Side-chain swaps in a minibinder against a Moraxella lacunata periplasmic protein

The target is a periplasmic protein from Moraxella lacunata: MKALIIIAFFMLLPNTSFAYENPDQKATCYLFKNNKLQKKSACLMQTGGGAGGMYAILTFNNKKYHFETETMTGNYEITYYPNNNLNKPTSVAPYYRDQKTLKILTQKESESRENLLACRKTKDSTLDFCYRSY

The starting minibinder is: QPPQFPFTDEEILAMIAELVRKVSDPEEGFELFLEIIEALSGATFSPMQKRFFKARFYKYRREFKKAQ

Here is the predicted structure of the unmutated complex.
Amino acid sequence: MKALIIIAFFMLLPNTSFAYENPDQKATCYLFKNNKLQKKSACLMQTGGGAGGMYAILTFNNKKYHFETETMTGNYEITYYPNNNLNKPTSVAPYYRDQKTLKILTQKESESRENLLACRKTKDSTLDFCYRSY
Amino acid sequence: QPPQFPFTDEEILAMIAELVRKVSDPEEGFELFLEIIEALSGATFSPMQKRFFKARFYKYRREFKKAQ
């Protein structure tokens, strides 16, 4: 009953896509602990969007690292879901590392360089994760 | 028939808000949301898109309940 009422309100809208999914991409994923590289390997990156956000989900060492970026408000806040628990989001701060040296870059340094790692770090540093796609 | 319009983010949020008000069980609410957006879009979403939409639904559900 409830779905039929809601469907009736939206039946006047044309069939259009409001979601997208990009082709799967190969990437390289990096895990850091205490600023030291712990693991680096090839990973699968899946990206898409809709409903006011974009996702990047990295499958790395048989774990999914699920990040979402808010796009509707223009704040571009990034959320991570530890242990793939969609009810327990946590915020991550974006930052960059140099691809070759792995050194952390300031915002100004990242704006003037190419070949960066996109990095996400939780406030308590339980996750420090970087990736680069080809 | 009215002119073709894409679904906006605002329309998606309005749909979620209505489901949050009318359906107390979050799992049932998400299943209805998914059924509706698949039917209206004519799409069958991939498992990854469904995971993403579930995360989005739960996010906005938390926000709408806090605003009440």

The structures and binding effects described here are computed rather than measured, so they may be mistaken.

1. Would Y58E be considered an affinity-maturing change? No, it sharply erodes predicted affinity. In the starting design, Tyr58 on helix 3 rests against the target's loop residues Leu86 and Asn87. With glutamate there, the binder cannot be placed reliably, so there are no new contacts to read. A charge may be unwelcome beside the hydrophobic leucine. The starting design remains the template, the best design so far and the one on which the next swap is made.

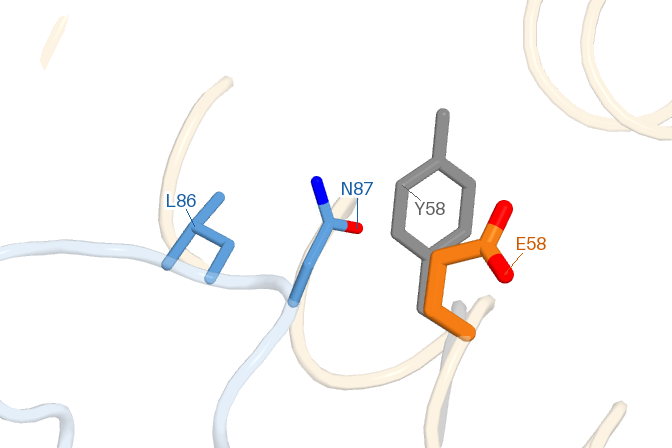
The Y58E swap beside the target's Leu86 and Asn87, with the old side chain in gray, the new one in orange and target residues in blue. Here and below, any dashes link polar atoms that lie close in one sampled model; the text counts only contacts that most of the models share.

2. Does the Y58L variant hold on to the target more tightly? Seemingly not; its predicted grip stays similar. Leucine only grazes the target's Leu86 and Asn87, where tyrosine sits against both. Elsewhere, the binder's Arg51 gains a hydrogen bond to the backbone of target Asn84, while its Met48 leaves target Gln46. Position 58 apparently can do without a ring if the replacement is nonpolar. The template keeps tyrosine.

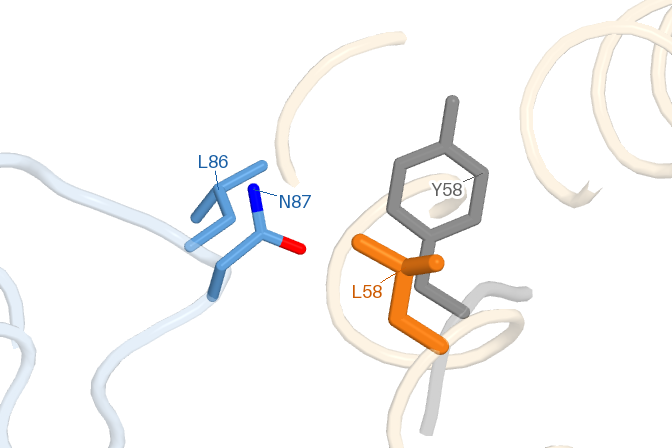
The Y58L swap next to the target's Leu86 and Asn87.

3. How does A55R look for binding? Very poor; predicted binding deteriorates badly. Ala55 on the binder's helix 3 tucks its methyl group against the target's Tyr81 and Leu86. The arginine variant yields no trustworthy bound arrangement. A long, charged side chain probably cannot fit where the helix comes this close to the target, and alanine stays.

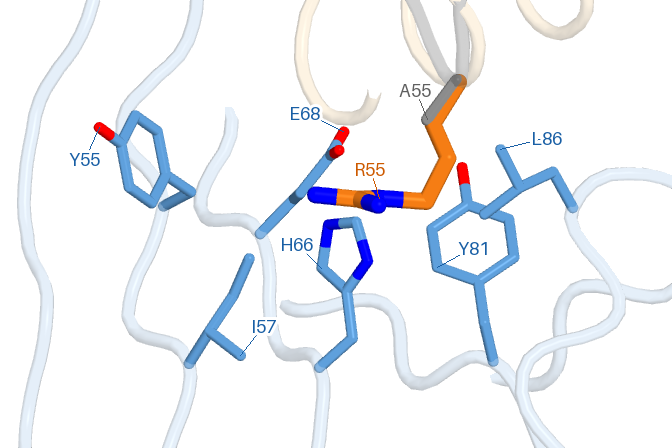
The A55R variant laid onto the earlier design's pose, among the target's Tyr55, Ile57, His66, Glu68, Tyr81 and Leu86.

4. Now Y60H: good idea or bad idea for binding? Bad idea; modelled binding drops. Tyr60 on the binder's helix 3 hydrogen bonds to the backbone of target Ala51, whereas the shorter histidine merely brushes target Glu70. The binder's Arg56 also loses its packing against target Ala51 and its salt bridge to target Glu68. New contacts from the binder's Gln4 and Phe5 apparently do not compensate, and the swap is dropped.

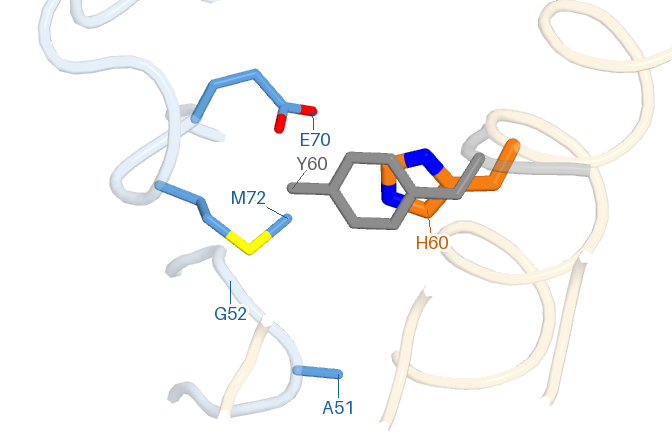
The Y60H swap with the target's Ala51, Gly52, Glu70 and Met72.

5. Would Y60E count as affinity maturation? No, it is predicted to erode affinity. The hydrogen bond to target Ala51 disappears, and glutamate finds no lasting partner. The binder's neighbouring Lys59 also loses its salt bridge to target Glu70. An acid may sit poorly near that carboxylate, but the simplest reading of both replacements is that neither has tyrosine's reach to the backbone. Tyr60 stays in the template.

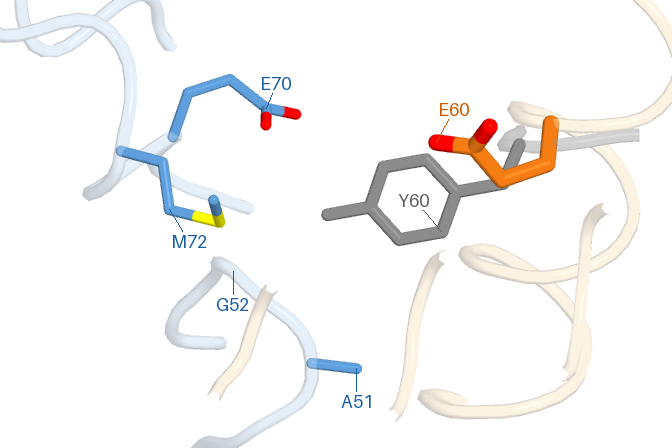
The Y60E swap with the target's Ala51, Gly52, Glu70 and Met72.

6. Does K22R give the binder a firmer hold? Seemingly not; the computed grip is much the same. At this helix 1 position, neither lysine nor arginine keeps a consistent contact with the target. A new contact elsewhere, between binder Phe45 and target Ala19, brings no clear benefit, so the template is unchanged.

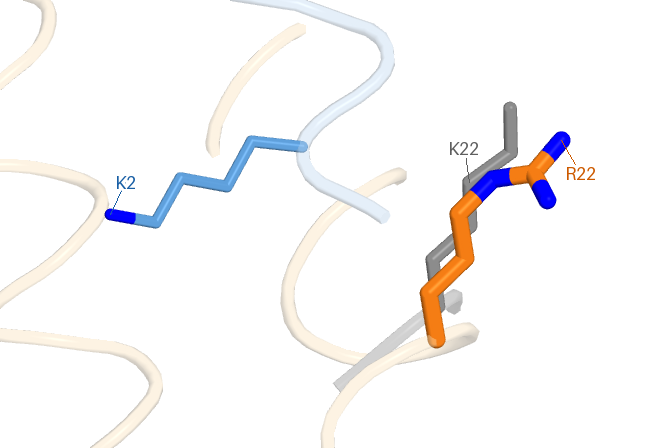
The K22R swap and the target's Lys2.

7. How does F52H look for binding? Promising: predicted binding improves. Phe52 on the binder's helix 3 lies across the target's strand residues Gly49, Gly50, Gly53, Met54, Tyr55 and Glu68. Histidine keeps most of that packing and adds hydrogen bonds to the Gly50 backbone and to Glu68. Glycines leave the backbone accessible, so a flat ring with polar nitrogens plausibly suits this patch better than a hydrocarbon ring. The binder's Gln4 and Phe5 also come to rest on target Phe18. This variant becomes the template.

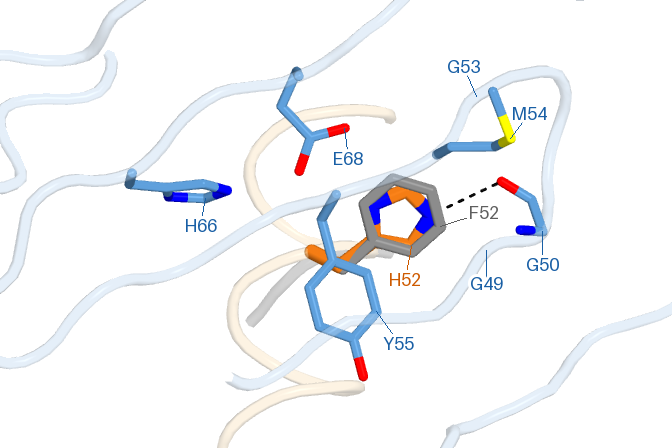
The F52H swap among the target's Gly49, Gly50, Gly53, Met54, Tyr55, His66 and Glu68.

8. Is F45L a good idea or a bad one? Neither, really. Predicted binding holds steady. In the new template, the binder's loop residue Phe45 only skims target Ala19, and leucine does likewise. Binder Phe53 gains contact with that alanine as binder Phe5 loses it. The ring at position 45 seems to contribute little directly, but the swap offers no gain and is not kept.

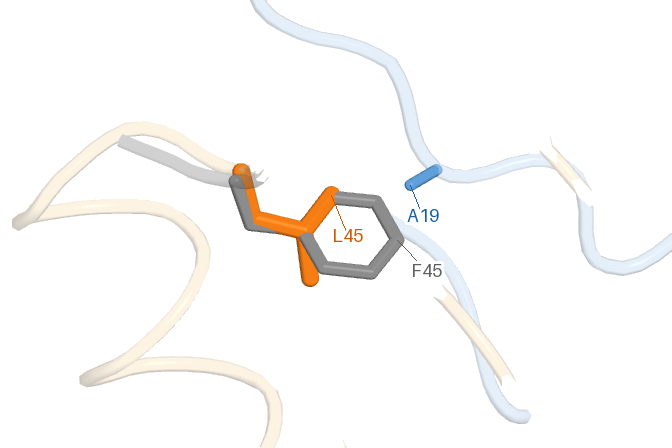
The F45L swap beside the target's Ala19.

9. Would P2F mature the binder's affinity? No, predicted affinity stays flat. Pro2, in the binder's N-terminal loop, touches target Tyr20, and phenylalanine extends that contact to target Glu21 and Asn22. Meanwhile, binder Gln4 leaves target Phe18 and binder Tyr60 leaves target Met72. The changes may cancel, or packing from a chain end may simply be worth little. Proline stays.

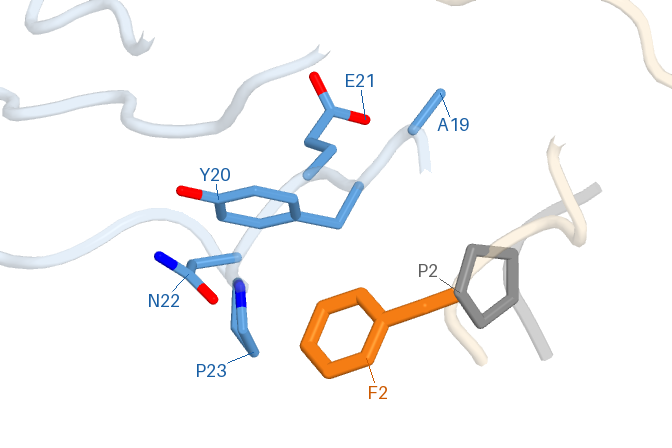
The P2F swap along the target's Ala19, Tyr20, Glu21, Asn22 and Pro23.

10. Does the Q4Y variant cling more tightly? Seemingly not; its modelled grip stays similar. Gln4, in the same binder loop, leans on target Phe18, while tyrosine instead packs against target Asn15 and hydrogen bonds to it. Farther away, the salt bridge from binder Arg56 to target Glu68 is among the contacts lost. A new hydrogen bond need not bring a net gain, and the template keeps glutamine.

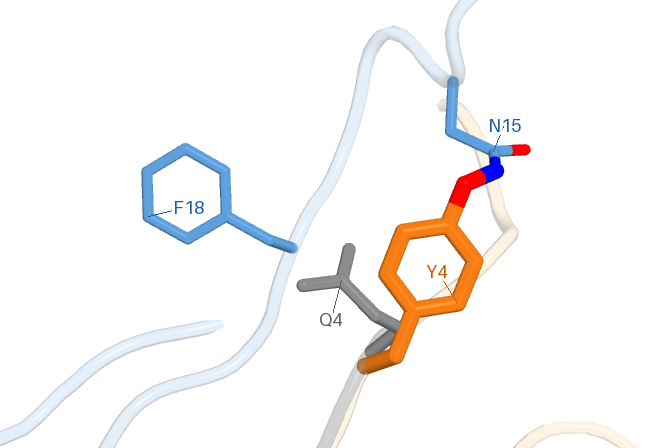
The Q4Y swap with the target's Asn15 and Phe18.

11. How does R62M look for binding? Unremarkable, with predicted binding unchanged. Arg62 on the binder's helix 3 hydrogen bonds to the backbone of target Leu86 and lies against target Pro89. Methionine gives up the hydrogen bond, keeps the proline contact and adds packing against target Asn87. This looks like an even trade, and arginine is retained.

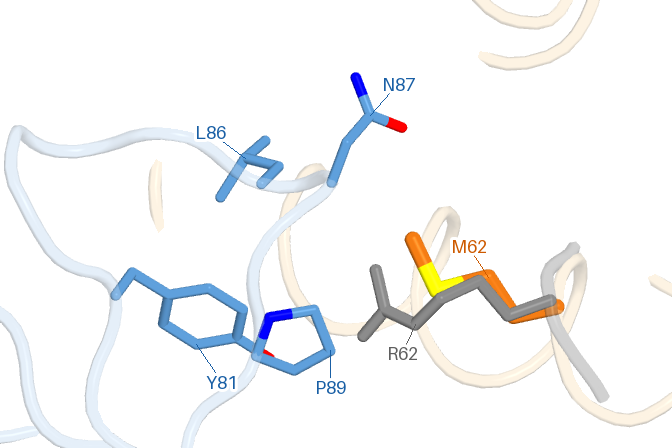
The R62M swap near the target's Tyr81, Leu86, Asn87 and Pro89.

12. What about H52Y, good idea or bad? Bad idea; computed binding drops. Tyrosine covers much the same target surface as histidine and hydrogen bonds to the backbones of target Gly50 and Gly53, but it lacks the hydrogen bond to target Glu68. Phenylalanine lacks it too, which suggests that this bond, or the fit of the smaller ring, underlies histidine's advantage. The template keeps His52.

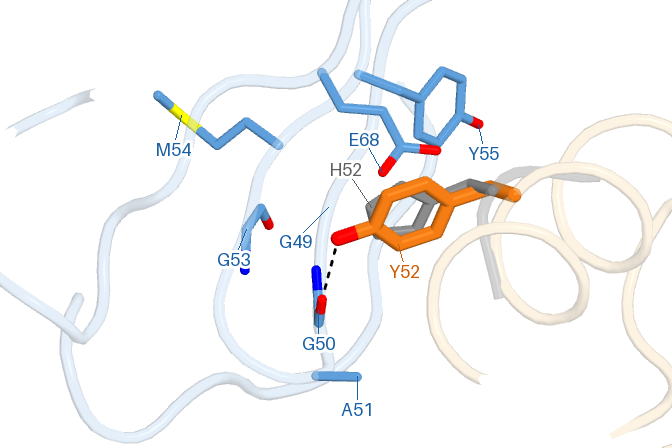
The H52Y swap among the target's Gly49, Gly50, Ala51, Gly53, Met54, Tyr55 and Glu68.

13. Would M48S be considered an affinity-maturing change? Yes, it is predicted to mature affinity. Met48, near the start of the binder's helix 3, lies against the target's Gln46 and Ile57. Serine lets go of Ile57, hydrogen bonds to Gln46 and nestles against both Gln46 and target Tyr55. A short hydroxyl side chain may suit this partly polar surface better than a long, flexible one. The variant becomes the template, which now carries F52H and M48S.

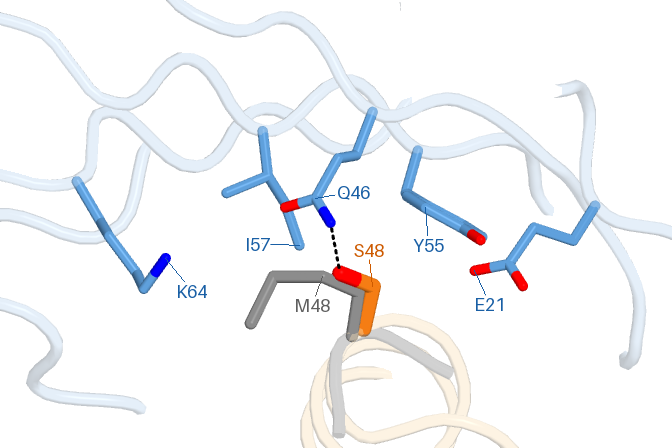
The M48S swap with the target's Glu21, Gln46, Tyr55, Ile57 and Lys64.

14. Does Q4L tighten the hold on the target? Seemingly not; the predicted grip is about the same. In this template, the binder's Gln4 has no persistent target contact, and leucine finds none either. Together with the tyrosine variant, this suggests that little depends on this loop position. The swap is left behind.

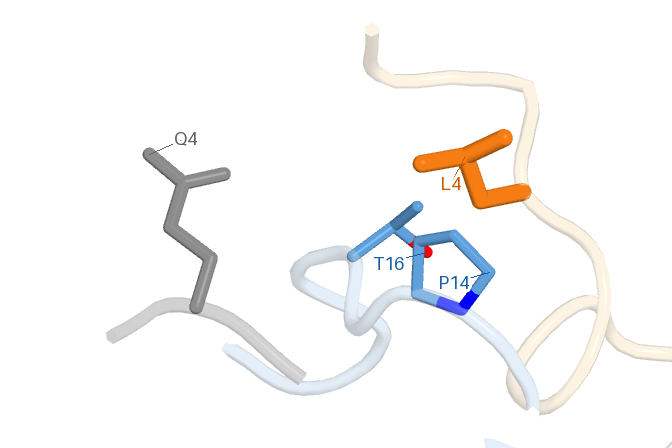
The Q4L swap, with the old binder laid onto the new pose, near the target's Pro14 and Thr16.

15. How does R56W look for binding? Very poor; modelled binding deteriorates steeply. Arg56 on the binder's helix 3 hydrogen bonds to the backbones of target Ala51 and Gly52 and forms salt bridges with target Glu68 and Glu70. Tryptophan packs into the same region and even hydrogen bonds to Glu68, but those backbone bonds and salt bridges vanish. Binder Ile12 also loses touch with target Ala51. Bulk appears to be no substitute for arginine's charged, hydrogen-donating tip, and arginine stays.

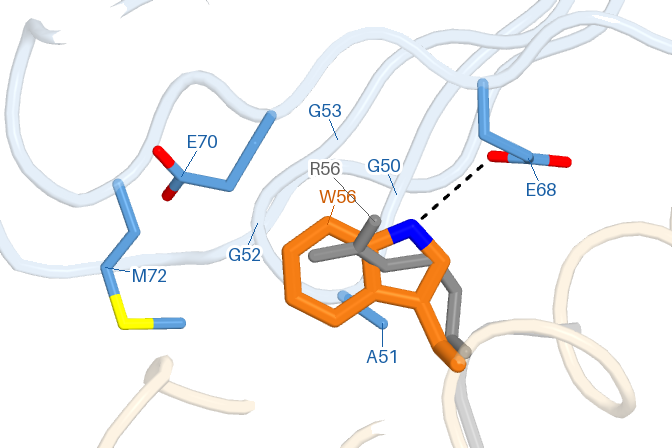
The R56W swap among the target's Gly50, Ala51, Gly52, Gly53, Glu68, Glu70 and Met72.

16. And Q49L: good idea or bad idea? Neither, really. Binding is expected to hold steady. Gln49 on the binder's helix 3 rests against target Glu21, and leucine does the same, so the amide seems dispensable. Binder Arg51 gains a hydrogen bond to the backbone of target Asn84, while binder Arg56 loses its salt bridge to target Glu68. As with Q4Y, that loss appears tolerable. The template is unchanged.

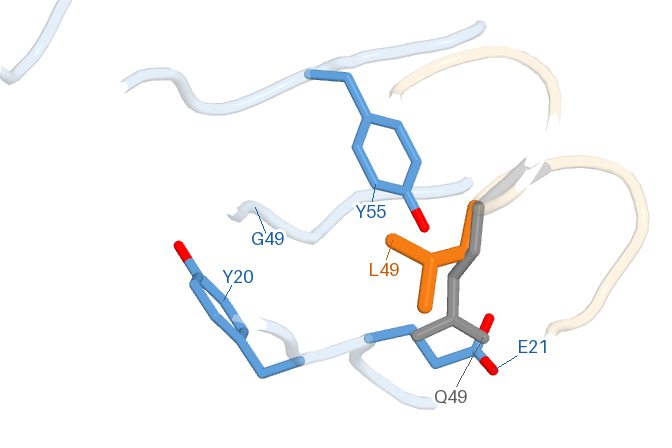
The Q49L swap beside the target's Tyr20, Glu21, Gly49 and Tyr55.

17. Would R56Y mature affinity? No, it severely erodes predicted affinity. Tyrosine preserves arginine's hydrogen bond to the target's Ala51 backbone and touches target Met72, but it loses the bond to target Gly52 and forms no salt bridges. The binder's Ile12 and Tyr60 also lose their contacts with target Ala51. Both aromatic replacements point to a need for positive charge combined with backbone hydrogen bonding, and the template keeps Arg56.

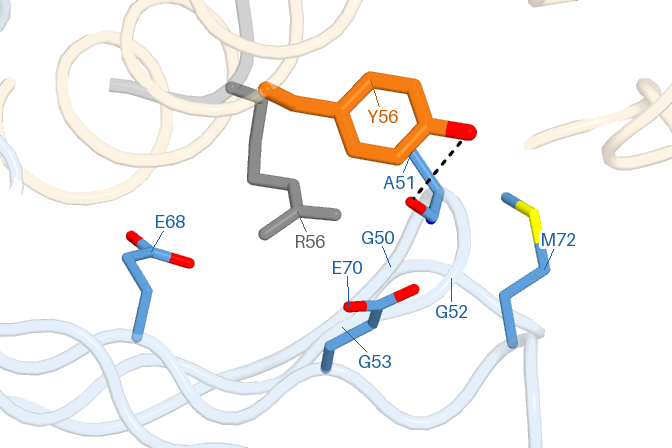
The R56Y swap among the target's Gly50, Ala51, Gly52, Gly53, Glu68, Glu70 and Met72.

18. Does the K59V variant hold on more tightly? Seemingly not; its predicted grip loosens drastically. Lys59 on the binder's helix 3 lies along target Glu70 and forms a salt bridge with it. With valine, no dependable complex emerges, so the cause can only be inferred. Valine has neither the charge nor the length for that bridge, and its branched side chain is less comfortable in a helix. Lysine stays.

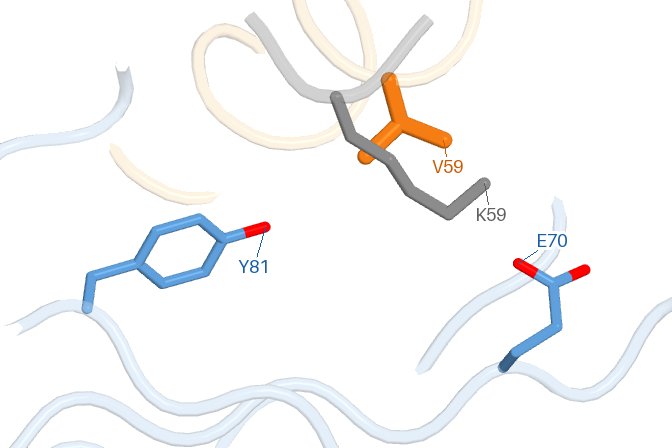
The K59V swap with the target's Glu70 and Tyr81.

19. How does Y58F look for binding? Unremarkable, with computed binding essentially unchanged. In the current template, Tyr58 contacts target Asn87, while phenylalanine lies against both that residue and target Leu86. The hydroxyl seems unnecessary, which fits a position that tolerates leucine but not glutamate. The swap is not adopted.

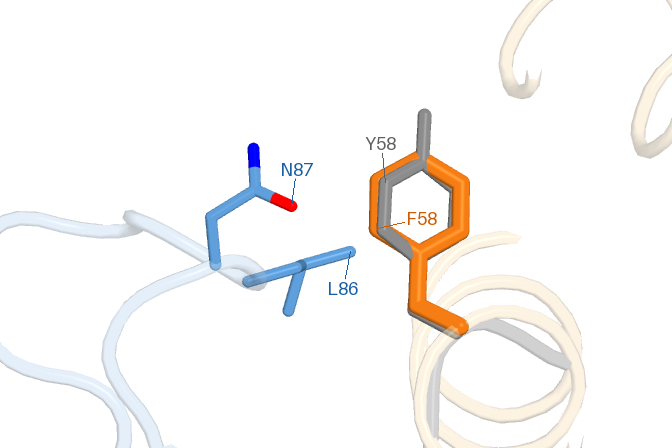
The Y58F swap next to the target's Leu86 and Asn87.

The best design overall carries F52H and M48S, has a confidently modelled interface and is predicted to bind far better than the starting design. Its sequence is: QPPQFPFTDEEILAMIAELVRKVSDPEEGFELFLEIIEALSGATFSPSQKRHFKARFYKYRREFKKAQ

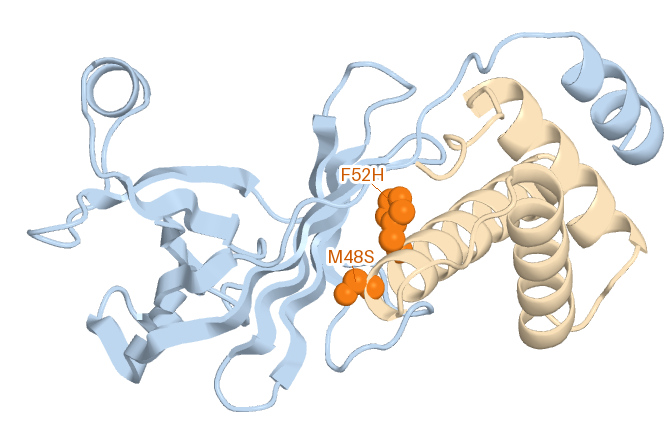
The whole final complex, with the target in pale blue, the binder in pale orange and the side chains changed by F52H and M48S as orange spheres.

So what does this target want from a binder? The predictions favor an interface carried by helix 3, with side chains that meet the target's glycine-rich stretch from Gly49 to Gly53 and its acidic Glu68 and Glu70. On the binder, that means arginine at 56 and lysine at 59 for the acids, histidine at 52 to combine flat packing with hydrogen bonding, and tyrosine at 60 to reach the backbone of target Ala51. They also favor a small, polar serine at 48 facing target Gln46, a compact alanine at 55, and an aromatic or nonpolar side chain at 58. The binder's Asp9, Ile12, Leu13, Ser46, Arg51, Phe53 and Lys54 make contacts too, but no swap tests their importance.

The changes to avoid, according to the predictions, are an aromatic ring in place of binder Arg56, valine at 59, arginine at 55, an acid at 58 or 60, histidine at 60, and the larger phenylalanine or tyrosine ring at 52. The swaps tried at binder positions 2, 4, 22, 45, 49 and 62 make little predicted difference. Overall, the modelled gains come with well-placed hydrogen bonds from helix 3, while extra bulk at the edges of the interface earns little.